The target is a PIN domain-containing protein from Streptomycetaceae.

Target sequence: MQRITTAYQDLRHPRRSFARTIARTGPYRDLVGELGSLAELVDDTDIDCDVCFSYLLEAAVPVLVRISMVGPYAVLARAGQDGRIELITGDRDCRSDLERSALHVLLRHQVMVLSADQLEHPVALDLPEIDRPTVHHALFSPEDGIRPW

Starting binder sequence: SSNGITREQMIKPNKKFYSSLPYVPKYFEKLANAKEEEFEEILEQLYEKLLEEDDEMSEEEIKDLVAYVAISIQVFNYLFPNQ

Predicted starting complex, target first:
């Protein structure tokens, strides 16, 4: 008997007030400690709005790290000279030892760094106040893109 | 591309992500190996297991956790579609 179709739609309306439970488990405590050994780390996490941890590594060119509270996924970026946010998805994107070290910390901890195409991929979830939800909305933030950092 | 990372390679990182939560790593792997039509039944089993055997989380926290796992498996399948 297939009970799943009706109740599965109920599970497609997840509540976003789960961040406290995941934050309590501390899934990235050691990872964040390693990031803090690379540079001065500012915790910019918005626990009220986002479903990710958010960190700024202070340097001449700051490095932005978002790590999902939903799964082992991250966004790694730099604030470019023109003020634009530029994603770092692999070694070839890195422009500094800090960026390369941050990338390798994430990879050593088995956290996958997502690309723009992956972040923009649609998802079949009903997220509050989001008309066209994407992987970014499901894993990180209700805001479009990573810009408000 | 998925940066050369395969679906199989990401099962263990997801289980590690949930490693401090009882039963969740096992049920995530069940979901990763299941058809989408089976997801609700597996998630209901996780909910009932936690409700019956965990005494640290409230019922509301368990509901939130199960919804979280449901989001997690759906995103996993979008990033790493079945072969």
């Amino acid at each position: 008997m297939q009970r799943i179709t009706t109740a599965y739609q109920d599970l497609r309306h997840p509540r976003r007030s789960f961040a406290r439970t995941i934050a309590r488990t501390g899934p990235y405590r050691d990872l964040v400690g390693e990031l803090g050994s690379l540079a001065e780390l500012v915790d910019d996490t918005d626990i009220d709005c986002d479903v990710c941890f958010s960190y700024l590594l202070e340097a001449a060119v700051p490095v932005l790290v978002r790590i999902s509270m939903v799964g082992p996924y991250a966004v790694l970026a730099r604030a470019g000279q023109d003020g634009r946010i530029e994603l770092i998805t692999g070694d070839r994107d890195c422009r500094s030892d800090l960026e390369r070290s941050a990338l390798h910390v994430l990879l050593r901890h088995q956290v996958m760094v997502l690309s723009a195409d992956q972040l923009e991929h649609p998802v079949a979830l009903d997220l509050p106040e989001i008309d066209r939800p994407t992987v970014h909305h499901a894993l990180f933030s209700p805001e479009d893109g990573i810009r408000p950092w | 591309s998925s940066n050369g990372i395969t679906r199989e390679q990401m099962i263990k990182p997801n289980k590690k992500f949930y490693s401090s939560l009882p039963y969740v790593p096992k049920y995530f792997e069940k979901l990763a190996n299941a058809k989408e039509e089976e997801f609700e039944e597996i998630l209901e089993q996780l909910y009932e297991k936690l409700l019956e055997e965990d005494d640290e989380m409230s019922e509301e926290e368990i509901k939130d956790l199960v919804a979280y796992v449901a989001i997690s498996i759906q995103v996993f399948n979008y990033l790493f579609p079945n072969q």

All structures here are computed, so every effect on binding is a prediction rather than a measurement.

## Candidate 1: Tyr18 to Glu, Ser20 to Ala

In the binder's first helix, Tyr18 hydrogen-bonds to the backbone of target Val70, while nearby loop residue Ser20 grazes target Thr25. Under these mutations, predicted binding is far worse, and the starting design remains the current lead. Ala20 rests against Thr25, but Glu18 finds no stable partner and the binder shifts. Losing the tyrosine is the likelier cause, though the mutations are not tested separately.

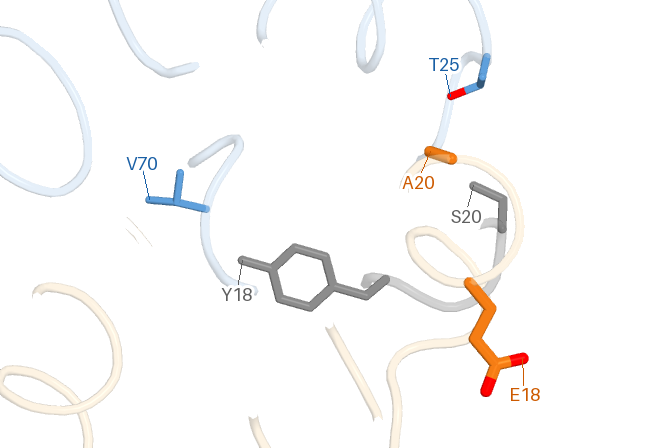
Tyr18 to Glu and Ser20 to Ala near target Val70 and Thr25, with old side chains gray, new ones orange and target residues blue. Each close-up shows one of several predicted models, with close polar atoms joined by dashes; the description keeps to bonds found in a majority of the models.

## Candidate 2: Phe39 to Tyr

Phe39, in the binder's third helix, has no persistent target contact. Binding-wise, the variant is predicted to be essentially unchanged, and it is not kept. Tyr39 also stays clear of the target, presumably leaving its hydroxyl nothing to contribute.

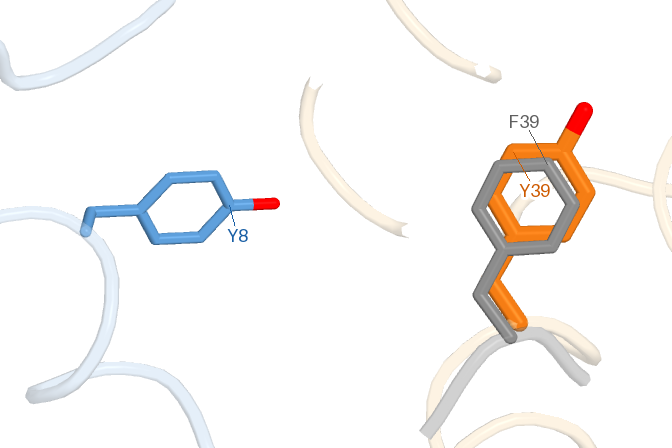
Phe39 to Tyr, with target Tyr8.

## Candidate 3: Pro13 to Gln

Pro13, in the binder's first helix, lies against target Pro72 and Gln110. Modelled binding is stronger than the starting design's, and this candidate becomes the current lead. Gln13 keeps both contacts and hydrogen-bonds to the backbone of target His109, which proline's side chain cannot do. That bond may help, but the binder also shifts and trades contacts elsewhere.

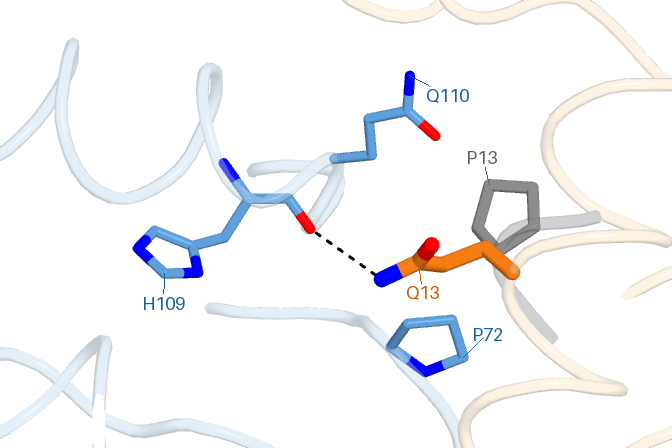
Pro13 to Gln, with target Pro72, His109 and Gln110.

## Candidate 4: Glu60 to Trp

Glu60, in the binder's fourth helix, forms a salt bridge with target Arg15. Under this mutation, predicted binding is largely unaffected, so the current lead stands. Trp60 makes no lasting contact, suggesting that the bridge is worth little, as is common near solvent.

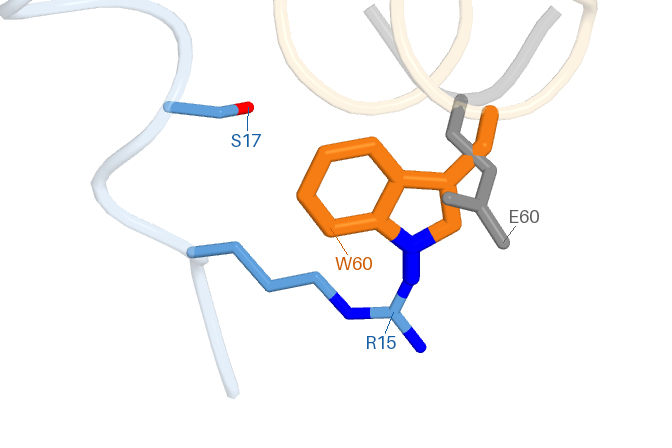
Glu60 to Trp, with target Arg15 and Ser17.

## Candidate 5: Ile71 to Leu, Val75 to Asp

Further along that helix, Ile71 touches target Leu125 and Ala138, and Val75 touches target Leu139. Binding-wise, the variant is predicted to be severely impaired, and it is dropped. Leu71 retains only Leu125, while Asp75 loses Leu139 and just brushes target Val123. Desolvating a carboxylate against this hydrophobic patch is probably costly, although the leucine may share the blame.

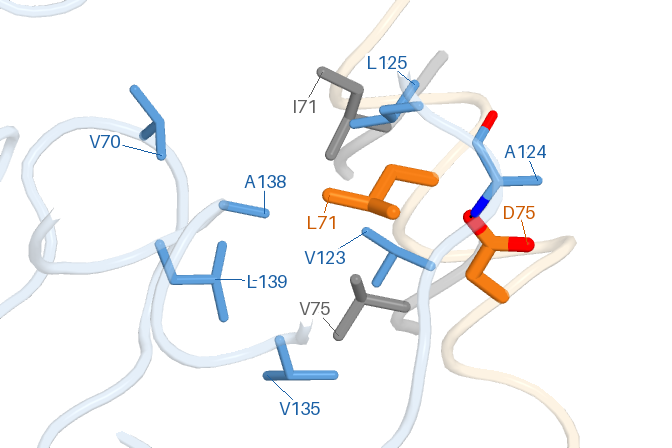
Ile71 to Leu and Val75 to Asp, with target Val123, Leu125, Ala138 and Leu139.

## Candidate 6: Ser2 to Trp

Ser2, in the binder's N-terminal loop, only skims target Met112. Computed binding is weaker than the current lead's, so serine stays. Yet Trp2 packs against Met112 and hydrogen-bonds to the backbone of target Val113; these contacts do not explain the decline.

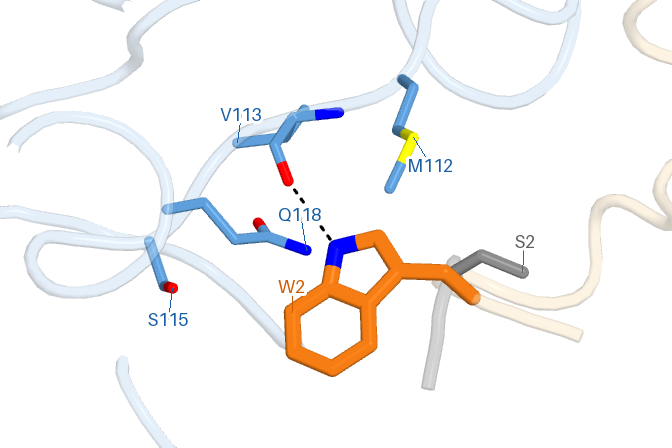
Ser2 to Trp, with target Met112 and Val113.

## Candidate 7: Lys63 to Glu, Leu65 to Phe

In the binder's fourth helix, Lys63 grazes target Ala7 and Leu65 leans on target Phe18. Under this pair, predicted binding hardly moves, and neither mutation is kept. Glu63 forms a salt bridge with target Arg3, and Phe65 adds target Thr21 to the Phe18 contact, apparently without net benefit.

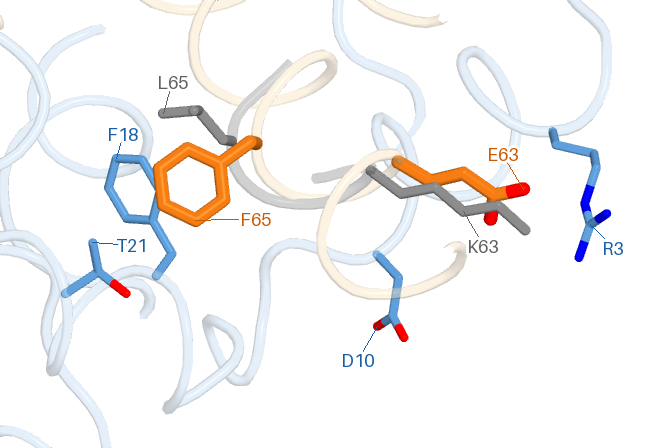
Lys63 to Glu and Leu65 to Phe, with target Arg3, Phe18 and Thr21.

## Candidate 8: Gln9 to Tyr, Leu65 to Val

Gln9, in the binder's first helix, lightly touches target Gln110, and Leu65 sits against target Phe18. Binding-wise, the variant is predicted to be impaired, and it is set aside. Tyr9 packs against Gln110 and Val65 still reaches Phe18, but the binder's N-terminal loop loses contacts with target Leu107, Gln110 and Val113. That loosening may be responsible, though it cannot be assigned to either mutation.

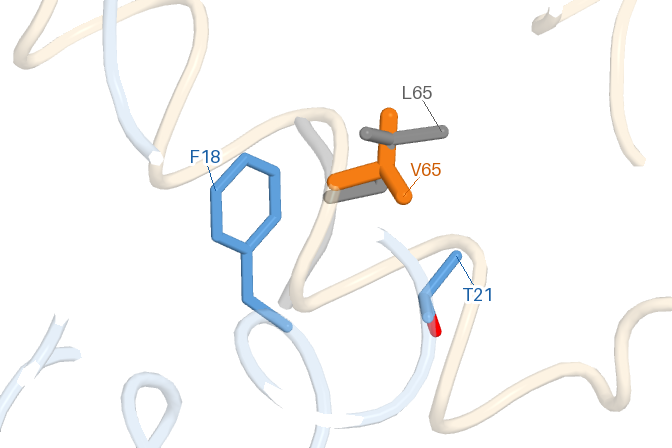
Leu65 to Val, with target Phe18 and Thr21.

## Candidate 9: Leu79 to Phe

Leu79, ending the binder's fourth helix, nestles among target Tyr73, Met112, Leu114 and Gln118. Modelled binding is on par with the current lead's, so leucine stays. Phe79 keeps these neighbours and reaches target Val135, but leucine probably covers this largely nonpolar site well enough.

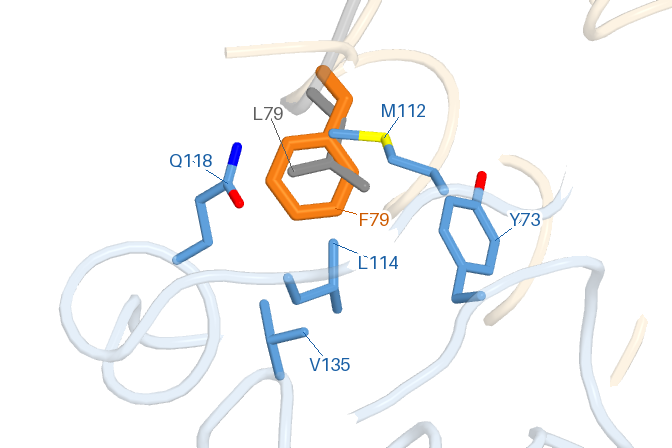
Leu79 to Phe, with target Tyr73, Met112, Leu114, Gln118 and Val135.

## Candidate 10: Tyr68 to His

Tyr68, midway along the binder's fourth helix, contacts target Phe18, Val51 and Val70. Under this mutation, predicted binding is about the same, and the current lead is retained. The smaller His68 holds only Phe18, suggesting that the valine contacts are dispensable.

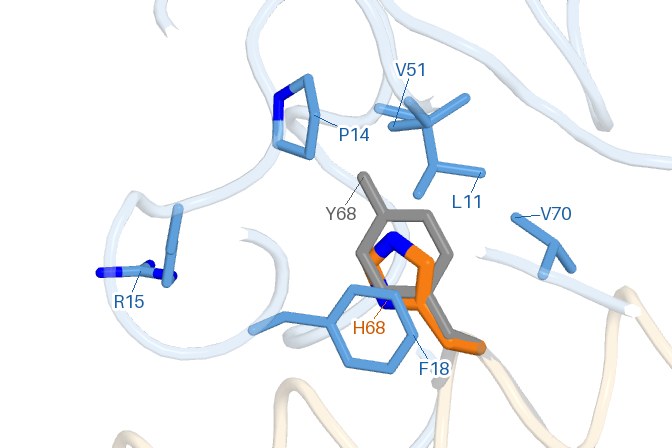
Tyr68 to His, with target Phe18, Val51 and Val70.

## Candidate 11: Glu40 to Tyr, Asp64 to Asn

Glu40, in the binder's third helix, touches target Met1 and Ile4; Asp64, in the fourth, touches target Arg15. Binding-wise, the variant is computed to be essentially unchanged, and it is not adopted. Tyr40 packs against Ile4 and target Tyr8 and hydrogen-bonds to the backbone of Ile4 and target Thr5, while Asn64 bonds to Arg15's backbone. These bonds may merely replace ones to water.

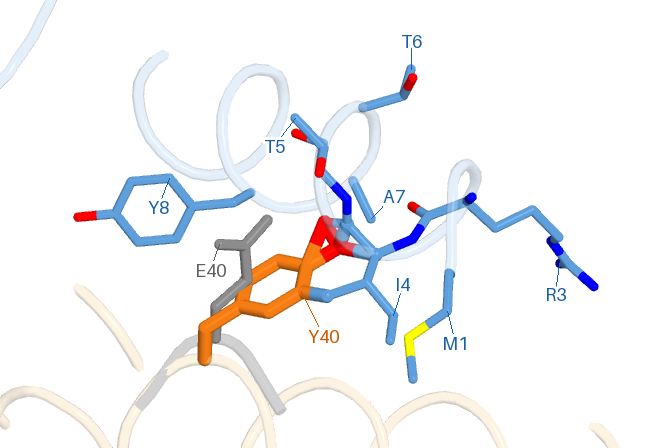
Glu40 to Tyr, with target Met1, Ile4, Thr5 and Tyr8.

## Candidate 12: Leu43 to Ile

Leu43, in the binder's third helix, rests on target Ile4. Predicted binding is comparable to the current lead's, and leucine stays. Ile43 loses the contact, which also disappears in several other candidates and is probably marginal.

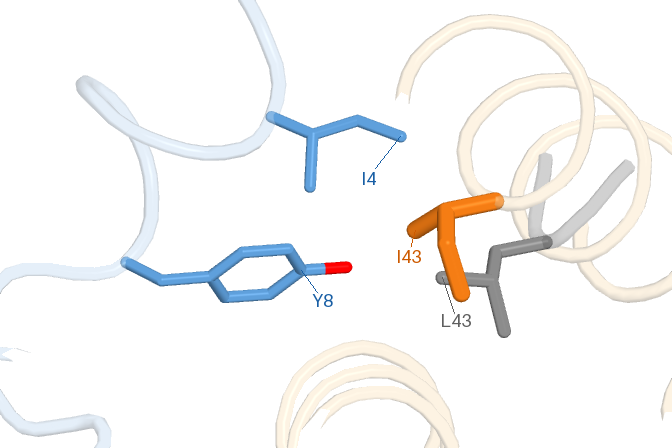
Leu43 to Ile, with target Ile4 and Tyr8.

## Candidate 13: Ile71 to Val

Binder Ile71 lies against target Leu125 and Ala138. Under this mutation, modelled binding is little affected, and the current lead holds. Val71 keeps Leu125 and exchanges Ala138 for target Val70. Losing Ala138 thus seems tolerable, which points further toward Asp75 as the problem in candidate 5.

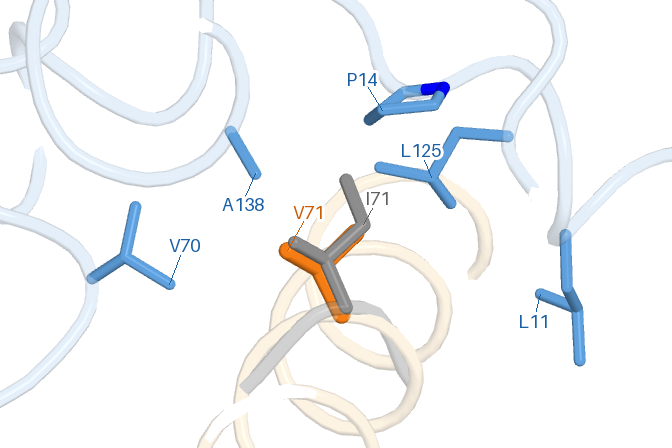
Ile71 to Val, with target Val70, Leu125 and Ala138.

## Candidate 14: Tyr23 to Lys, Tyr68 to Arg

Binder Tyr23 sits in a loop with no regular target contact, while Tyr68 meets target Phe18, Val51 and Val70. Binding-wise, the variant is predicted to be about level, and neither mutation is carried forward. Lys23 stays unengaged, and Arg68 lies against Phe18 and target Pro14. Tyrosine, histidine and arginine all reach Phe18, which may be all this position requires.

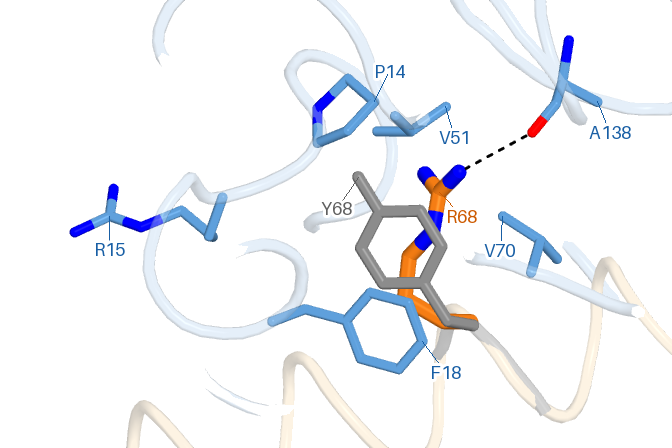
Tyr68 to Arg, with target Pro14, Phe18, Val51 and Val70.

## Candidate 15: Ser72 to Ala

Ser72, in the binder's fourth helix, hydrogen-bonds to the backbone of target Val70. Computed binding roughly matches the current lead's, so serine stays. Ala72 cannot make that bond and only grazes Val70, implying that the hydroxyl adds little.

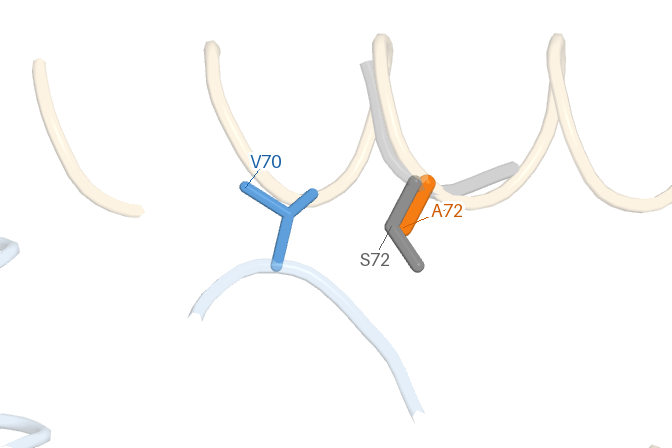
Ser72 to Ala, with target Val70.

## Candidate 16: Phe17 to His, Tyr78 to Phe

Phe17, in the binder's first helix, contacts target Ile22, Pro27, Tyr28 and the Met69–Gly71 loop. Tyr78, in the fourth, touches target Gln118, His121 and Val135. Under these mutations, predicted binding is better, and this candidate becomes the current lead. His17 gives up Ile22 and Pro27 but keeps the remaining packing and hydrogen-bonds to Tyr28 and the Met69 backbone. Phe78 retains His121 and Val135. A ring that satisfies polar partners plausibly suits position 17, but removing the hydroxyl at 78 could also contribute.

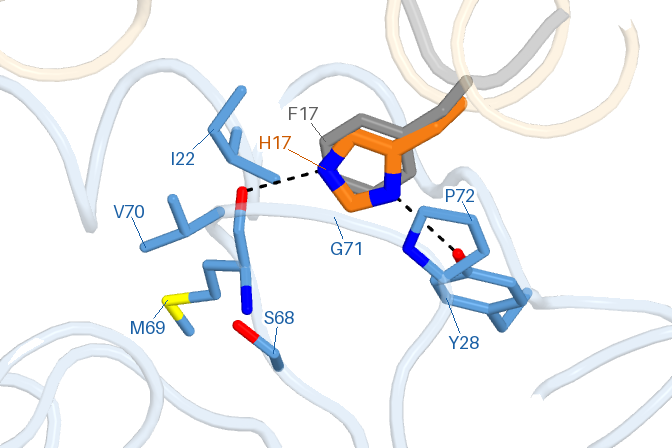
Phe17 to His, with target Tyr28, Met69, Val70 and Gly71.

## Candidate 17: Phe76 to Leu

Phe76, in the binder's fourth helix, makes only glancing contact with target Tyr73. Binding-wise, the variant is predicted to be much the same, and it is not kept. Leu76 is equally peripheral, so the ring probably offers the interface little.

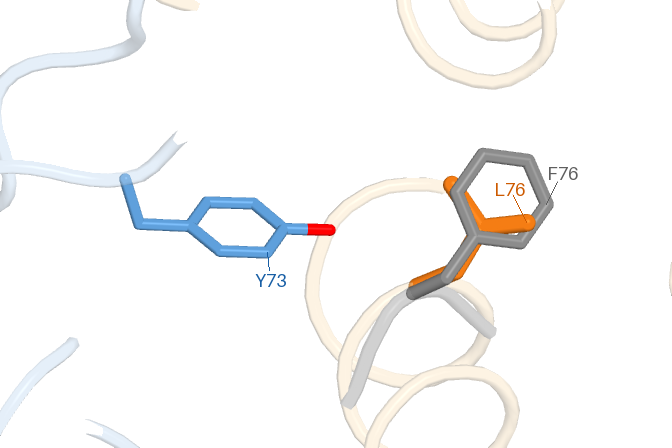
Phe76 to Leu, with target Tyr73.

## Candidate 18: Leu79 to Trp

Binder Leu79 still sits among target Tyr73, Met112, Leu114 and Gln118. Modelled binding is on par with the current lead's, and leucine stays. Like phenylalanine, Trp79 preserves these contacts and adds target Val135. The site appears to accommodate bulk without rewarding it.

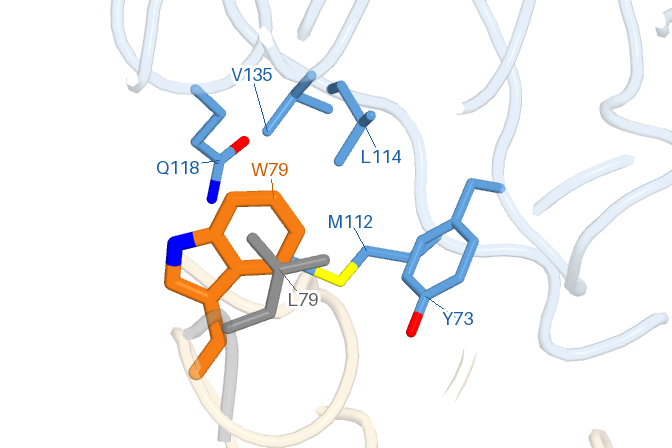
Leu79 to Trp, with target Tyr73, Met112, Leu114, Gln118 and Val135.

## Candidate 19: Asp64 to Ser

In the current lead, Asp64 touches target Pro14 and hydrogen-bonds to target Ser17. Under this mutation, predicted binding is essentially unaffected, and aspartate stays. Ser64 keeps only Pro14. Together with the asparagine variant, this suggests that the charge is unnecessary.

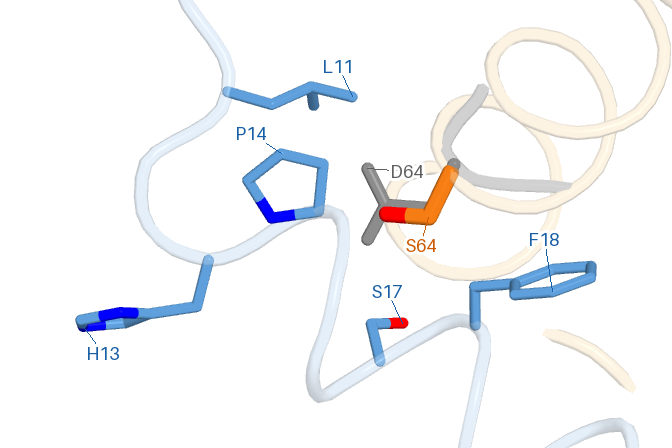
Asp64 to Ser, with target Pro14 and Ser17.

## The final design

Candidate 16 is the best overall, carrying Pro13 to Gln, Phe17 to His and Tyr78 to Phe. Its interface is confidently modelled, and its predicted binding is far better than the starting design's.

Final binder sequence: SSNGITREQMIKQNKKHYSSLPYVPKYFEKLANAKEEEFEEILEQLYEKLLEEDDEMSEEEIKDLVAYVAISIQVFNFLFPNQ

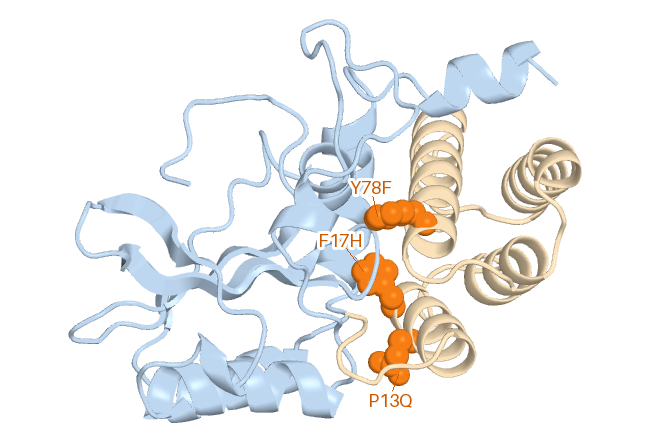
The final complex, with the target pale blue, the binder pale orange and side chains that differ from the start as orange spheres.

## What this target wants

Along the target's Met69–Pro72 loop, the predictions favor side chains that both pack and hydrogen-bond: histidine at binder position 17, adopted together with Phe78, and probably tyrosine at 18. Glutamine is favored over proline at 13, beside target Pro72 and Gln110, although its bond to His109 does not persist in the final model.

On the binder's fourth helix, the predictions favor a nonpolar face: isoleucine or valine at 71 against target Leu125, valine at 75 against Leu139, phenylalanine at 78 against His121 and Val135, and leucine or an aromatic at 79 against Tyr73, Met112 and Leu114. Position 68 accepts varied side chains that reach target Phe18, while the polar contacts from binder positions 60, 64 and 72 look optional.

The predictions argue against tryptophan at binder position 2 and the pairing of Tyr9 with Val65. Above all, they caution against acidic residues at 18 and 75, each part of a double mutation with a large predicted loss of binding.